# Notebook: A Minibinder Against a BTB Domain-Containing Protein

The target is a BTB domain-containing protein from *Aureobasidium pullulans*; the chain used here may be one domain of it.

Target sequence: MESANDLTARLYNDSAKWSDIIIKYGEHQIHAHKAILVQQSGHFLTAFTTLLPVSSSPIIDLGDDDDPRLLTWILQYIYRHGTLHDYFSNMKTSNPQMSMEQLIDLFELADKYDVEVLREYIDRAFYRLATHHLDAFRANSKHQNTLYECIARTCGSGALQAADNRLQSTVIQLCCEYCRPLFRDWRFLQTI

Starting binder: MSKKEMEDIDQNPEETEELVSNLAQVYKKNPKLGKLLAEVSIEMYKDYPKARKRLEAFLKEITS

The two are predicted to dock like this:
Amino acid sequence: MESANDLTARLYNDSAKWSDIIIKYGEHQIHAHKAILVQQSGHFLTAFTTLLPVSSSPIIDLGDDDDPRLLTWILQYIYRHGTLHDYFSNMKTSNPQMSMEQLIDLFELADKYDVEVLREYIDRAFYRLATHHLDAFRANSKHQNTLYECIARTCGSGALQAADNRLQSTVIQLCCEYCRPLFRDWRFLQTI
Amino acid sequence: MSKKEMEDIDQNPEETEELVSNLAQVYKKNPKLGKLLAEVSIEMYKDYPKARKRLEAFLKEITS
């Protein structure tokens, strides 16, 4: 269905064709298209609806607080381009390129910029990866510490304060599903 | 969790009490997480009345 000649993907950071806004973050400047951004991001939909009556110089500065690598990945994803698009197009591969920690980081940012389709893909990828680790743990107690830290990060007292709770719900469901090995492990109780 | 595993817990009061005791330890350490786990467990055990009833009693105890 998708082709390498997808026009939207080729428009990523294209200043020569219909760009109507510059997005700044960290040391980056991206020539962007409001119509494309608002289709995938509720954050940009809200921002450009609010700014349209007053905008005569279309620059939006996202600031320096967010990881610029992850922001670049999300902007590319909105254009159906780049690392995340490639990763999620191959979700059935046995060798995932992202860690559970990276998926949580990305989910937080996709929640901030309200890219709902991306949040759905991240949640599915996290479920598959976490299930792989939980199955291995049940069989031979392997790779526990990273898993426990990710559970604490999504559900602990200092947990992810996302508006969308689907990742937390997924983690809770997995904890219940694997409750016997998890709840019998003192390291789990110590981490959460 | 398979239906067989949930059925085994439901049919064995000691296994049911172990599950609840473990949830209580989670609740002591992280009350928000413990409550969420109890709520989801009740839904998972909706067709297993002995375990479900015990889990509901636990949830009532920690929320009262």
């Amino acid at each position: 269905m998708e082709s390498a000649n997808d026009l939207t993907a080729r428009l990523y950071n294209d200043s020569a064709k219909w760009s109507d806004i510059i997005i700044k973050y960290g040391e980056h400047q991206i020539h962007a298209h409001k119509a494309i951004l608002v289709q995938q991001s509720g954050h940009f939909l809200t921002a450009f609806t609010t700014l349209l009556p007053v905008s005569s110089s279309p620059i939006i500065d996202l600031g320096d607080d967010d990881d610029p690598r992850l922001l670049t990945w999300i902007l590319q994803y909105i254009y159906r381009h780049g690392t995340l698009h490639d990763y999620f197009s191959n979700m059935k591969t046995s060798n995932p390129q992202m860690s559970m920690e990276q998926l949580i980081d990305l989910f937080e940012l996709a929640d901030k910029y309200d890219v709902e389709v991306l949040r759905e893909y991240i949640d599915r990828a996290f479920y598959r990866l976490a299930t792989h680790h939980l199955d291995a743990f049940r069989a031979n107690s392997k790779h526990q510490n990273t898993l426990y830290e990710c559970i604490a990060r999504t559900c602990g007292s200092g947990a992810l304060q996302a508006a969308d709770n689907r990742l937390q719900s997924t983690v809770i469901q997995l904890c219940c599903e694997y409750c016997r090995p998890l709840f019998r492990d003192w390291r789990f109780l110590q981490t959460i | 969790m398979s239906k067989k595993e949930m059925e085994d817990i439901d049919q064995n009061p000691e296994e049911t009490e172990e599950l609840v005791s473990n949830l209580a330890q989670v609740y002591k350490k992280n009350p928000k997480l413990g409550k969420l786990l109890a709520e989801v467990s009740i839904e998972m055990y909706k067709d297993y009345p002995k375990a479900r009833k015990r889990l509901e009693a636990f949830l009532k105890e920690i929320t009262s």

Every structure and binding effect below is a computed estimate, and only experiments could confirm it.

## Helix 2 and helix 3 across the target

The first variant takes the starting binder and puts alanine in place of Glu15 and phenylalanine in place of Leu36. Glu15, on binder helix 2, forms salt bridges with the target's Arg180 and Arg184. Leu36, on helix 3, rests against the target's Ile172. Prediction for the pair of swaps: binding to the target weakens by a large margin, so the starting binder remains the best design so far. The model settles on no reliable placement for the variant, so its new contacts can't be read. Alanine can't form Glu15's salt bridges, which may contribute, but the two effects can't be separated.

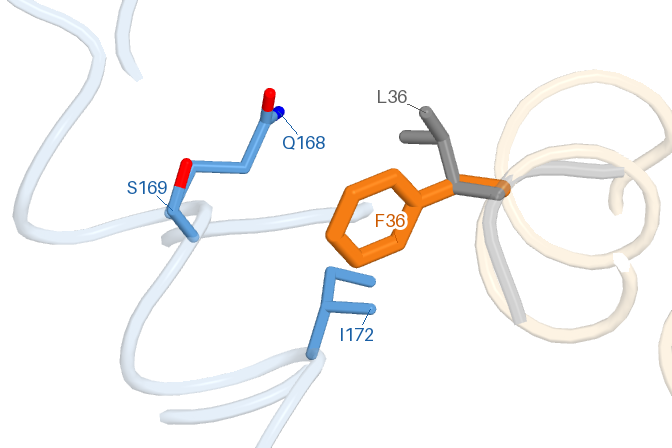
Phenylalanine in place of Leu36, laid onto the earlier design's pose, near target residues Gln168, Ser169 and Ile172; old side chain gray, new one orange, target residues blue. Only one of the repeated predictions is pictured each time, with dashes for its possible hydrogen bonds; the description keeps to bonds found in a majority of the models.

The next variant carries aspartate in place of Asn22 and arginine in place of Gln25, both on helix 2. Asn22 sits against the target's Phe183, and Gln25 against its Leu189. Relative to the best design so far, the two swaps together are likely beneficial for binding, a plain gain, and the variant becomes the new best. Asp22 keeps its contact with Phe183 and adds a salt bridge with Arg184, while Arg25 makes only light contact with the target. Opposite charges at Asp22 and Arg184 offer a plausible reason, though the swaps aren't tested apart.

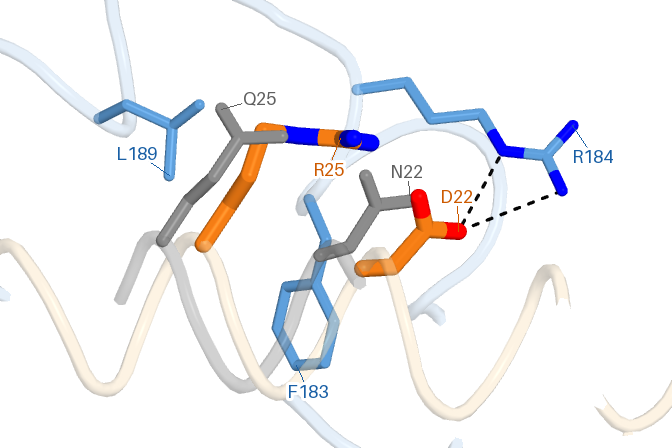
Aspartate in place of Asn22 and arginine in place of Gln25, near target residues Phe183, Arg184 and Leu189.

Now glutamate goes in place of Ser41 on helix 3, where the serine only grazes the target's Cys176. The predicted verdict on this swap is much reduced binding, and the best design so far is kept. Glu41 actually gains contact with Cys176, so contact alone doesn't explain the loss. One likely reason is that a negative charge gets no matching positive partner in the modelled contacts here.

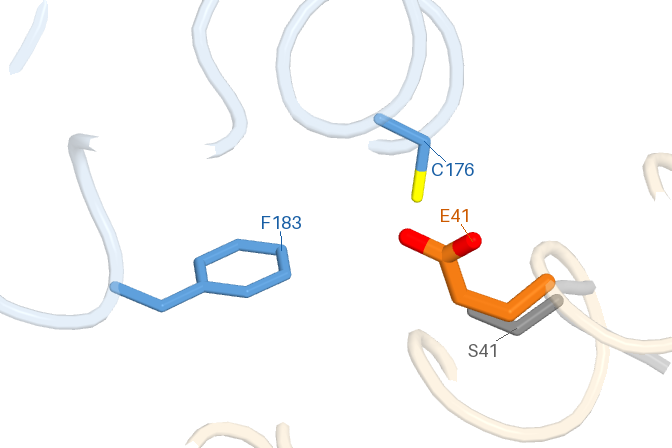
Glutamate in place of Ser41, near target residues Cys176 and Phe183.

## Helix 1, helix 2 and the Ile192 contact

This variant pairs lysine in place of Glu5 on helix 1 with alanine in place of Leu19 on helix 2. Glu5 has no steady contact with the target, and Leu19 touches Cys179 only lightly. The paired variant is predicted to bind much less strongly, so neither swap is carried forward. No dependable pose emerges to show new contacts. Alanine gives up much of leucine's apolar bulk, and lysine reverses a charge; either could matter, and the pair doesn't say which does.

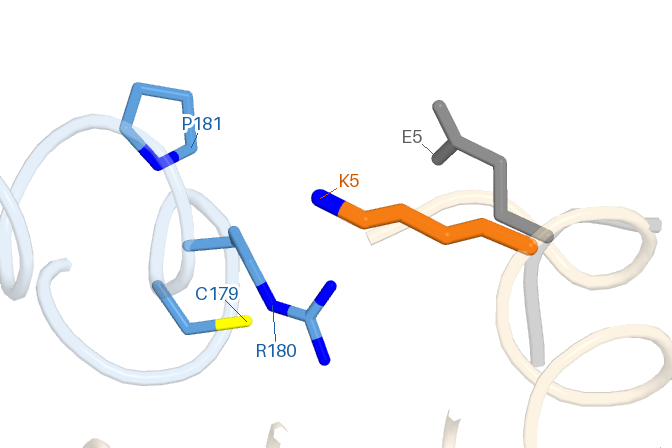
Lysine in place of Glu5, near target residues Cys179, Arg180 and Pro181.

Next come alanine in place of Leu33 and phenylalanine in place of Met44, both on helix 3. Leu33 packs against the target's Ile192, while Met44 lies against Cys176 and Glu177. All told, this variant is predicted to bind the target far more weakly, and the best design so far stands. Its placement is too uncertain to interpret contacts. Alanine leaves less apolar surface for Ile192, a possible part of the loss, but the phenylalanine swap may be just as responsible.

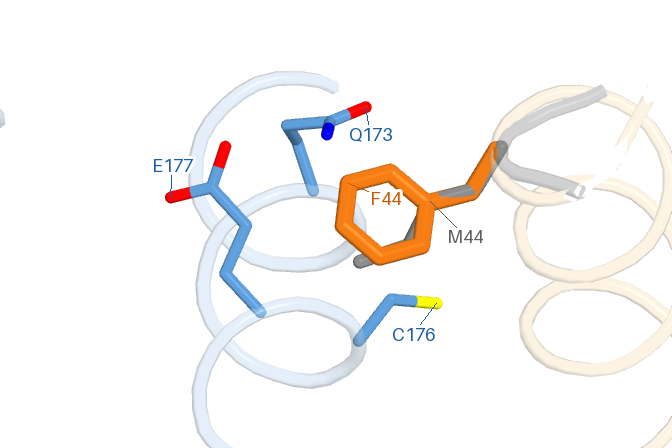
Phenylalanine in place of Met44, laid onto the earlier design's pose, near target residues Gln173, Cys176 and Glu177.

A subtler variant puts isoleucine in place of Leu33, keeping the side chain apolar and the same size but changing its branching. The leucine packs on the target's Ile192. Prediction for this swap: binding to the target weakens greatly, and Leu33 stays. Ile33 reaches both Cys155 and Ile192, yet Asp22 and Val26 on helix 2 lose their packing on Phe183. The likely reason is shape: the altered branching seems to fit less well with the rest of the interface.

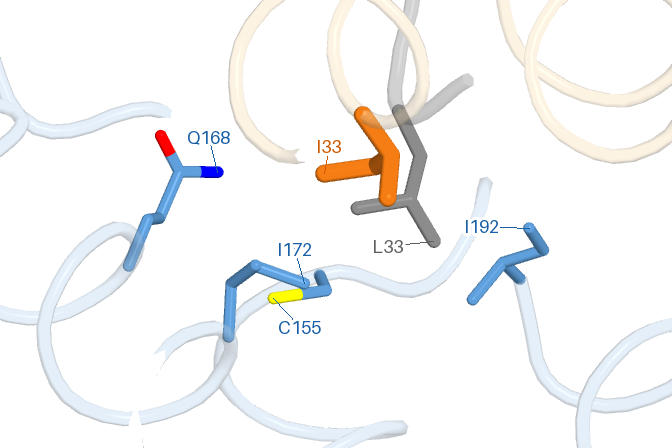
Isoleucine in place of Leu33, near target residues Cys155, Gln168, Ile172 and Ile192.

## The apolar face of helix 2

Here phenylalanine stands in place of Val26. The valine sits on helix 2 and packs against the target's Phe183. Relative to the best design so far, this swap is likely detrimental to binding, and strongly so; Val26 is retained. The model gives no trustworthy pose for the variant. Phenylalanine is also apolar, so the inference points to size: the larger ring may not fit where valine does.

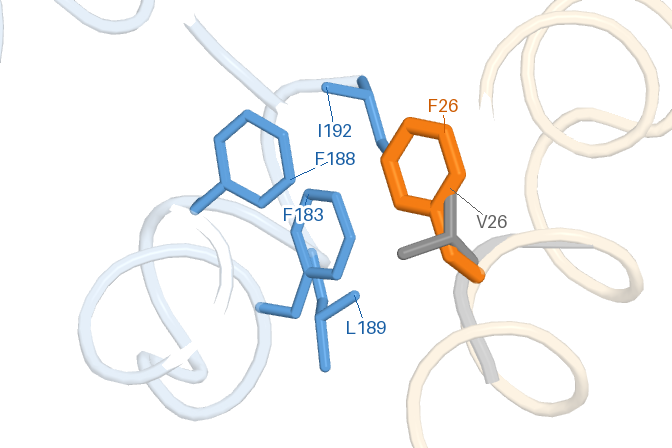
Phenylalanine in place of Val26, laid onto the earlier design's pose, near target residues Phe183, Phe188, Leu189 and Ile192.

Valine now goes in place of Leu19, farther toward the start of helix 2, where the leucine makes only slight contact with the target's Cys179. The predicted verdict on the swap is greatly reduced binding, so Leu19 remains in the best design so far. Again the placement is too unsure to give new contacts. Valine is smaller than leucine, and the lost apolar reach may matter, although such a light contact doesn't explain so large an effect.

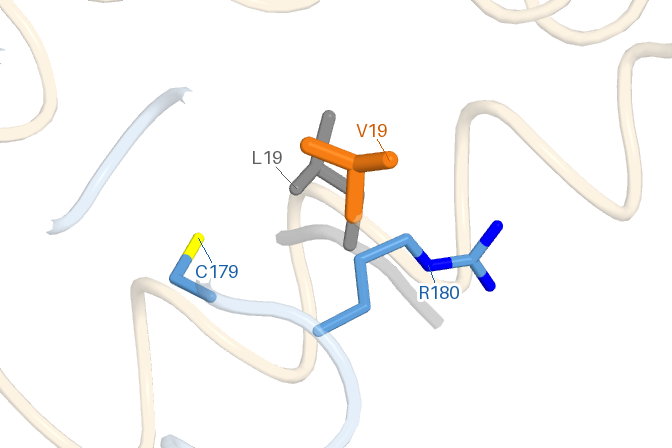
Valine in place of Leu19, near target residues Cys179 and Arg180.

## Along helix 3

Position 36 returns, this time with glutamine in place of Leu36 and no other swap. The leucine packs on the target's Ile172. This variant is predicted to bind more strongly, a plain gain, and it becomes the best design so far. Gln36 still packs on Ile172, so the contacts barely change and don't explain the improvement. At most, they suggest that a polar side chain is tolerated here while the Ile172 contact holds.

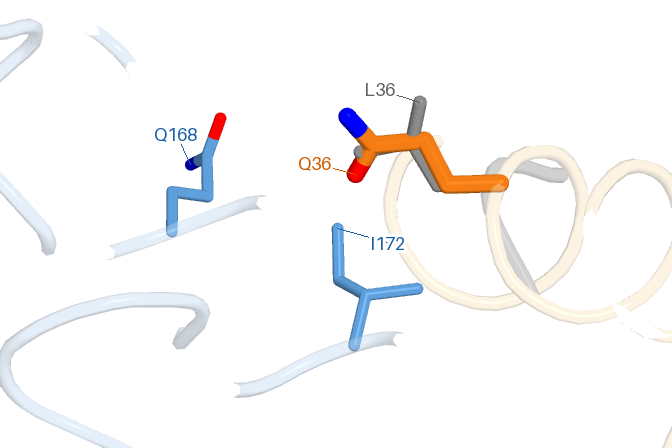
Glutamine in place of Leu36, near target residues Gln168 and Ile172.

At the start of helix 3, arginine goes in place of Lys32, whose side chain hydrogen-bonds with the target's Gln161. All told, the variant is predicted to bind the target more weakly, and Lys32 stays. Arg32 bonds instead to the backbone of Gly156. Meanwhile Asn30 loses its packing on Ser157, and Leu37 loses Ile172. The positive charge is unchanged, so the likely cause is arginine's larger, differently shaped end group, which trades one hydrogen bond for another and comes with lost packing.

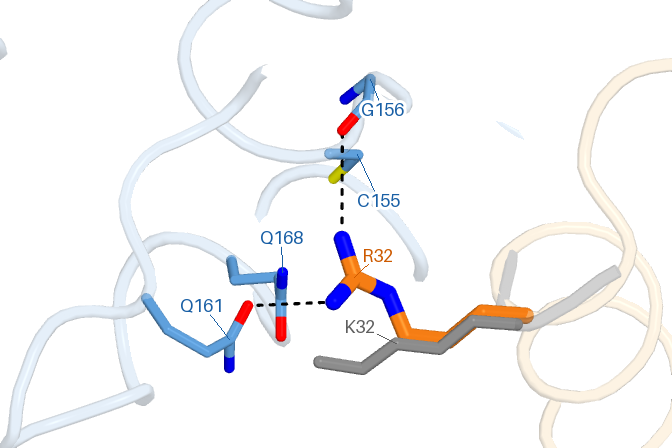
Arginine in place of Lys32, near target residues Cys155, Gly156, Gln161 and Gln168.

The next swap is alanine in place of Leu37, a helix 3 residue that packs on the target's Ile172, Cys176 and Phe183. Prediction: binding to the target weakens, a plain loss, and the leucine is kept. Ala37 only skims Ile172 and Cys176. Asp22 gains a salt bridge with Arg180, but Glu15 loses its own with that arginine, and Lys32 loses its bond to Gln161. The likely reason is the loss of apolar bulk between three target side chains.

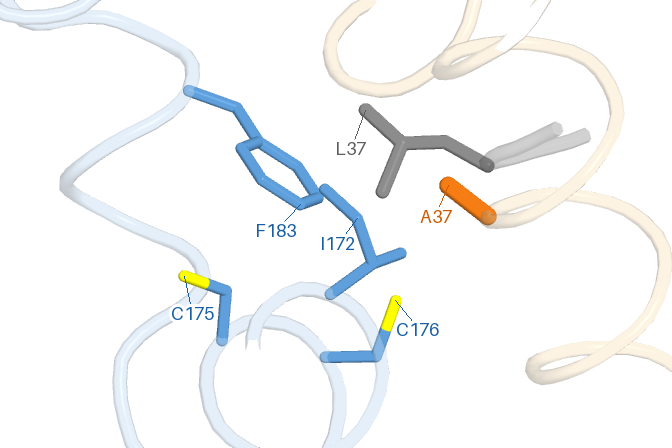
Alanine in place of Leu37, near target residues Ile172, Cys175, Cys176 and Phe183.

One turn along, alanine goes in place of Val40, which packs on the target's Ile172, Gln173 and Cys176. Relative to the best design so far, this swap is likely neutral for binding, and it is not carried forward. Ala40 keeps only light contact with Ile172 and Cys176. Since packing shrinks without a predicted penalty, valine's extra bulk probably contributes little here.

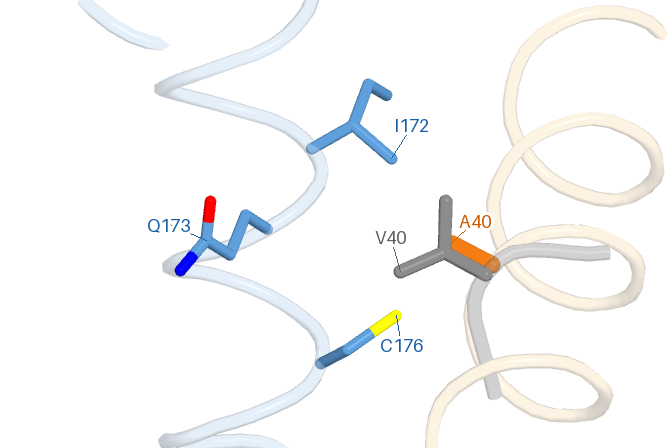
Alanine in place of Val40, near target residues Ile172, Gln173 and Cys176.

## The N-terminus and the arginine edge

Isoleucine now goes in place of Met1, in the loop before helix 1. Met1 packs on the target's Glu177 and also joins it through a hydrogen bond between the two backbones. The predicted verdict on the swap is reduced binding, so Met1 stays. Ile1 hardly meets Glu177, and the backbone bond is gone. Asp22 gains a salt bridge with Arg180 as Glu15 loses one. Methionine's longer, more flexible side chain probably suits this spot better.

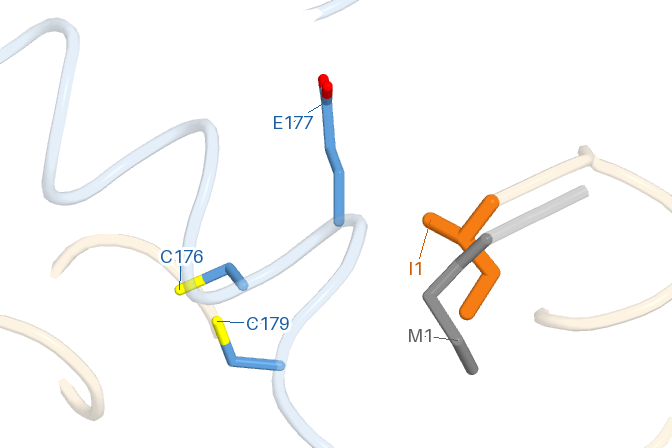
Isoleucine in place of Met1, near target residues Cys176, Glu177 and Cys179.

Tyrosine then goes in place of Arg25 on helix 2, where the arginine lies close to the target's Arg184, like charge near like charge. The variant is expected to bind much less strongly, and Arg25 is kept. Tyr25 packs on Leu189, while Asn30 loses Ser157 and Leu37 loses Ile172. Removing a like-charge pair and adding a contact might be expected to help, so the local chemistry doesn't explain this result; the lost packing elsewhere may be part of it.

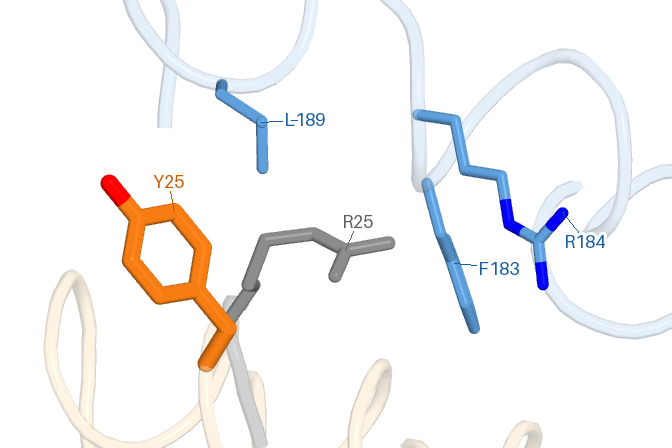
Tyrosine in place of Arg25, near target residues Phe183, Arg184 and Leu189.

## Helix 3 beside Cys176

Position 41 comes up again, with leucine in place of Ser41, which still only brushes the target's Cys176. All told, this variant is predicted to bind the target more strongly, a plain gain, and it becomes the best design so far. Leu41 packs on Cys176. Glutamate makes that contact too, so the likely difference is polarity: an uncharged, apolar side chain suits this spot better than a charged one.

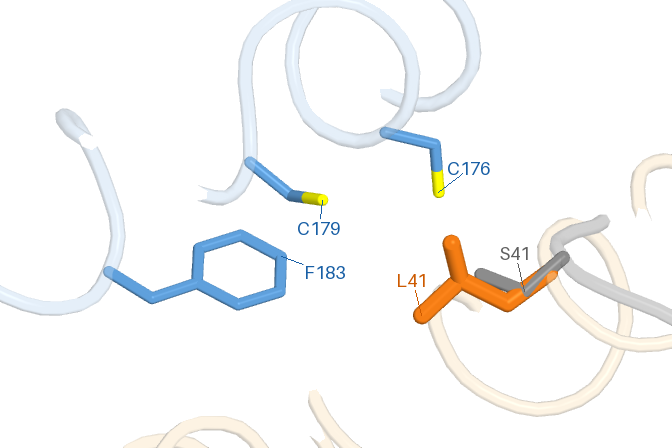
Leucine in place of Ser41, near target residues Cys176, Cys179 and Phe183.

## The final design

This last variant is the overall best. It carries Asp22, Arg25, Gln36 and Leu41, and its predicted binding is far better than the starting binder's.

Final binder: MSKKEMEDIDQNPEETEELVSDLARVYKKNPKLGKQLAEVLIEMYKDYPKARKRLEAFLKEITS

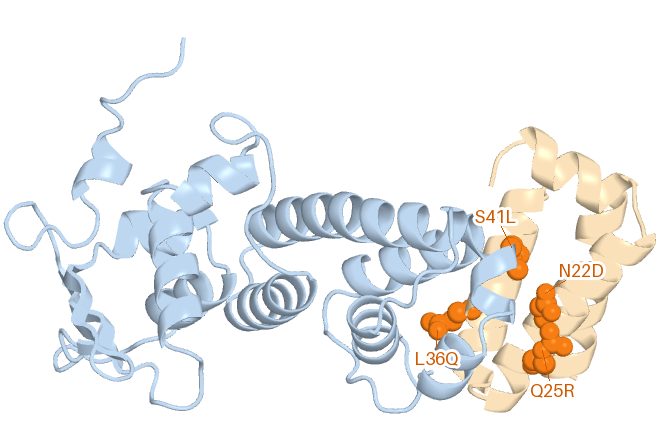
The whole final complex, target pale blue and binder pale orange, with the side chains that differ from the start shown as orange spheres.

## What this target wants from a binder

The predictions favor acidic side chains on helix 2 facing the target's arginines. In the final model Glu15 pairs with Arg180, and Glu18 and Asp22 with Arg184. The support is partial: Asp22 arrives together with Arg25, and the loss of Glu15 is tested only alongside another swap. Arg25 itself is better kept than replaced by tyrosine, for reasons the contacts leave open.

Between and beside these charges, the interface needs apolar side chains of particular sizes. Leu37 fills space near Cys176 and Phe183, and trimming it is predicted to cost binding. Val26 meets Phe183 and Ile192, where phenylalanine fares badly. Leu33 meets Cys155 and Ile192, and even isoleucine is a poor substitute. Leu19 is also worth keeping, despite its light contact. Val40 is more forgiving, since alanine does about as well.

Near Cys176, position 41 favors leucine over serine and disfavors glutamate. Position 36, against Ile172, favors glutamine over leucine; phenylalanine there is tested only in a pair that fares badly. At the edges, Lys32 suits Gln161 better than arginine does, and Met1 suits Glu177 better than isoleucine does. Asn30, never swapped, holds the backbone of Cys155 and Ile192 through its side chain.

What to avoid, on these predictions, is a negative charge beside Cys176, extra bulk at Val26, and reshaped or trimmed leucines at 19, 33 and 37. A new contact isn't enough by itself: several variants gain one and are still predicted to bind less well.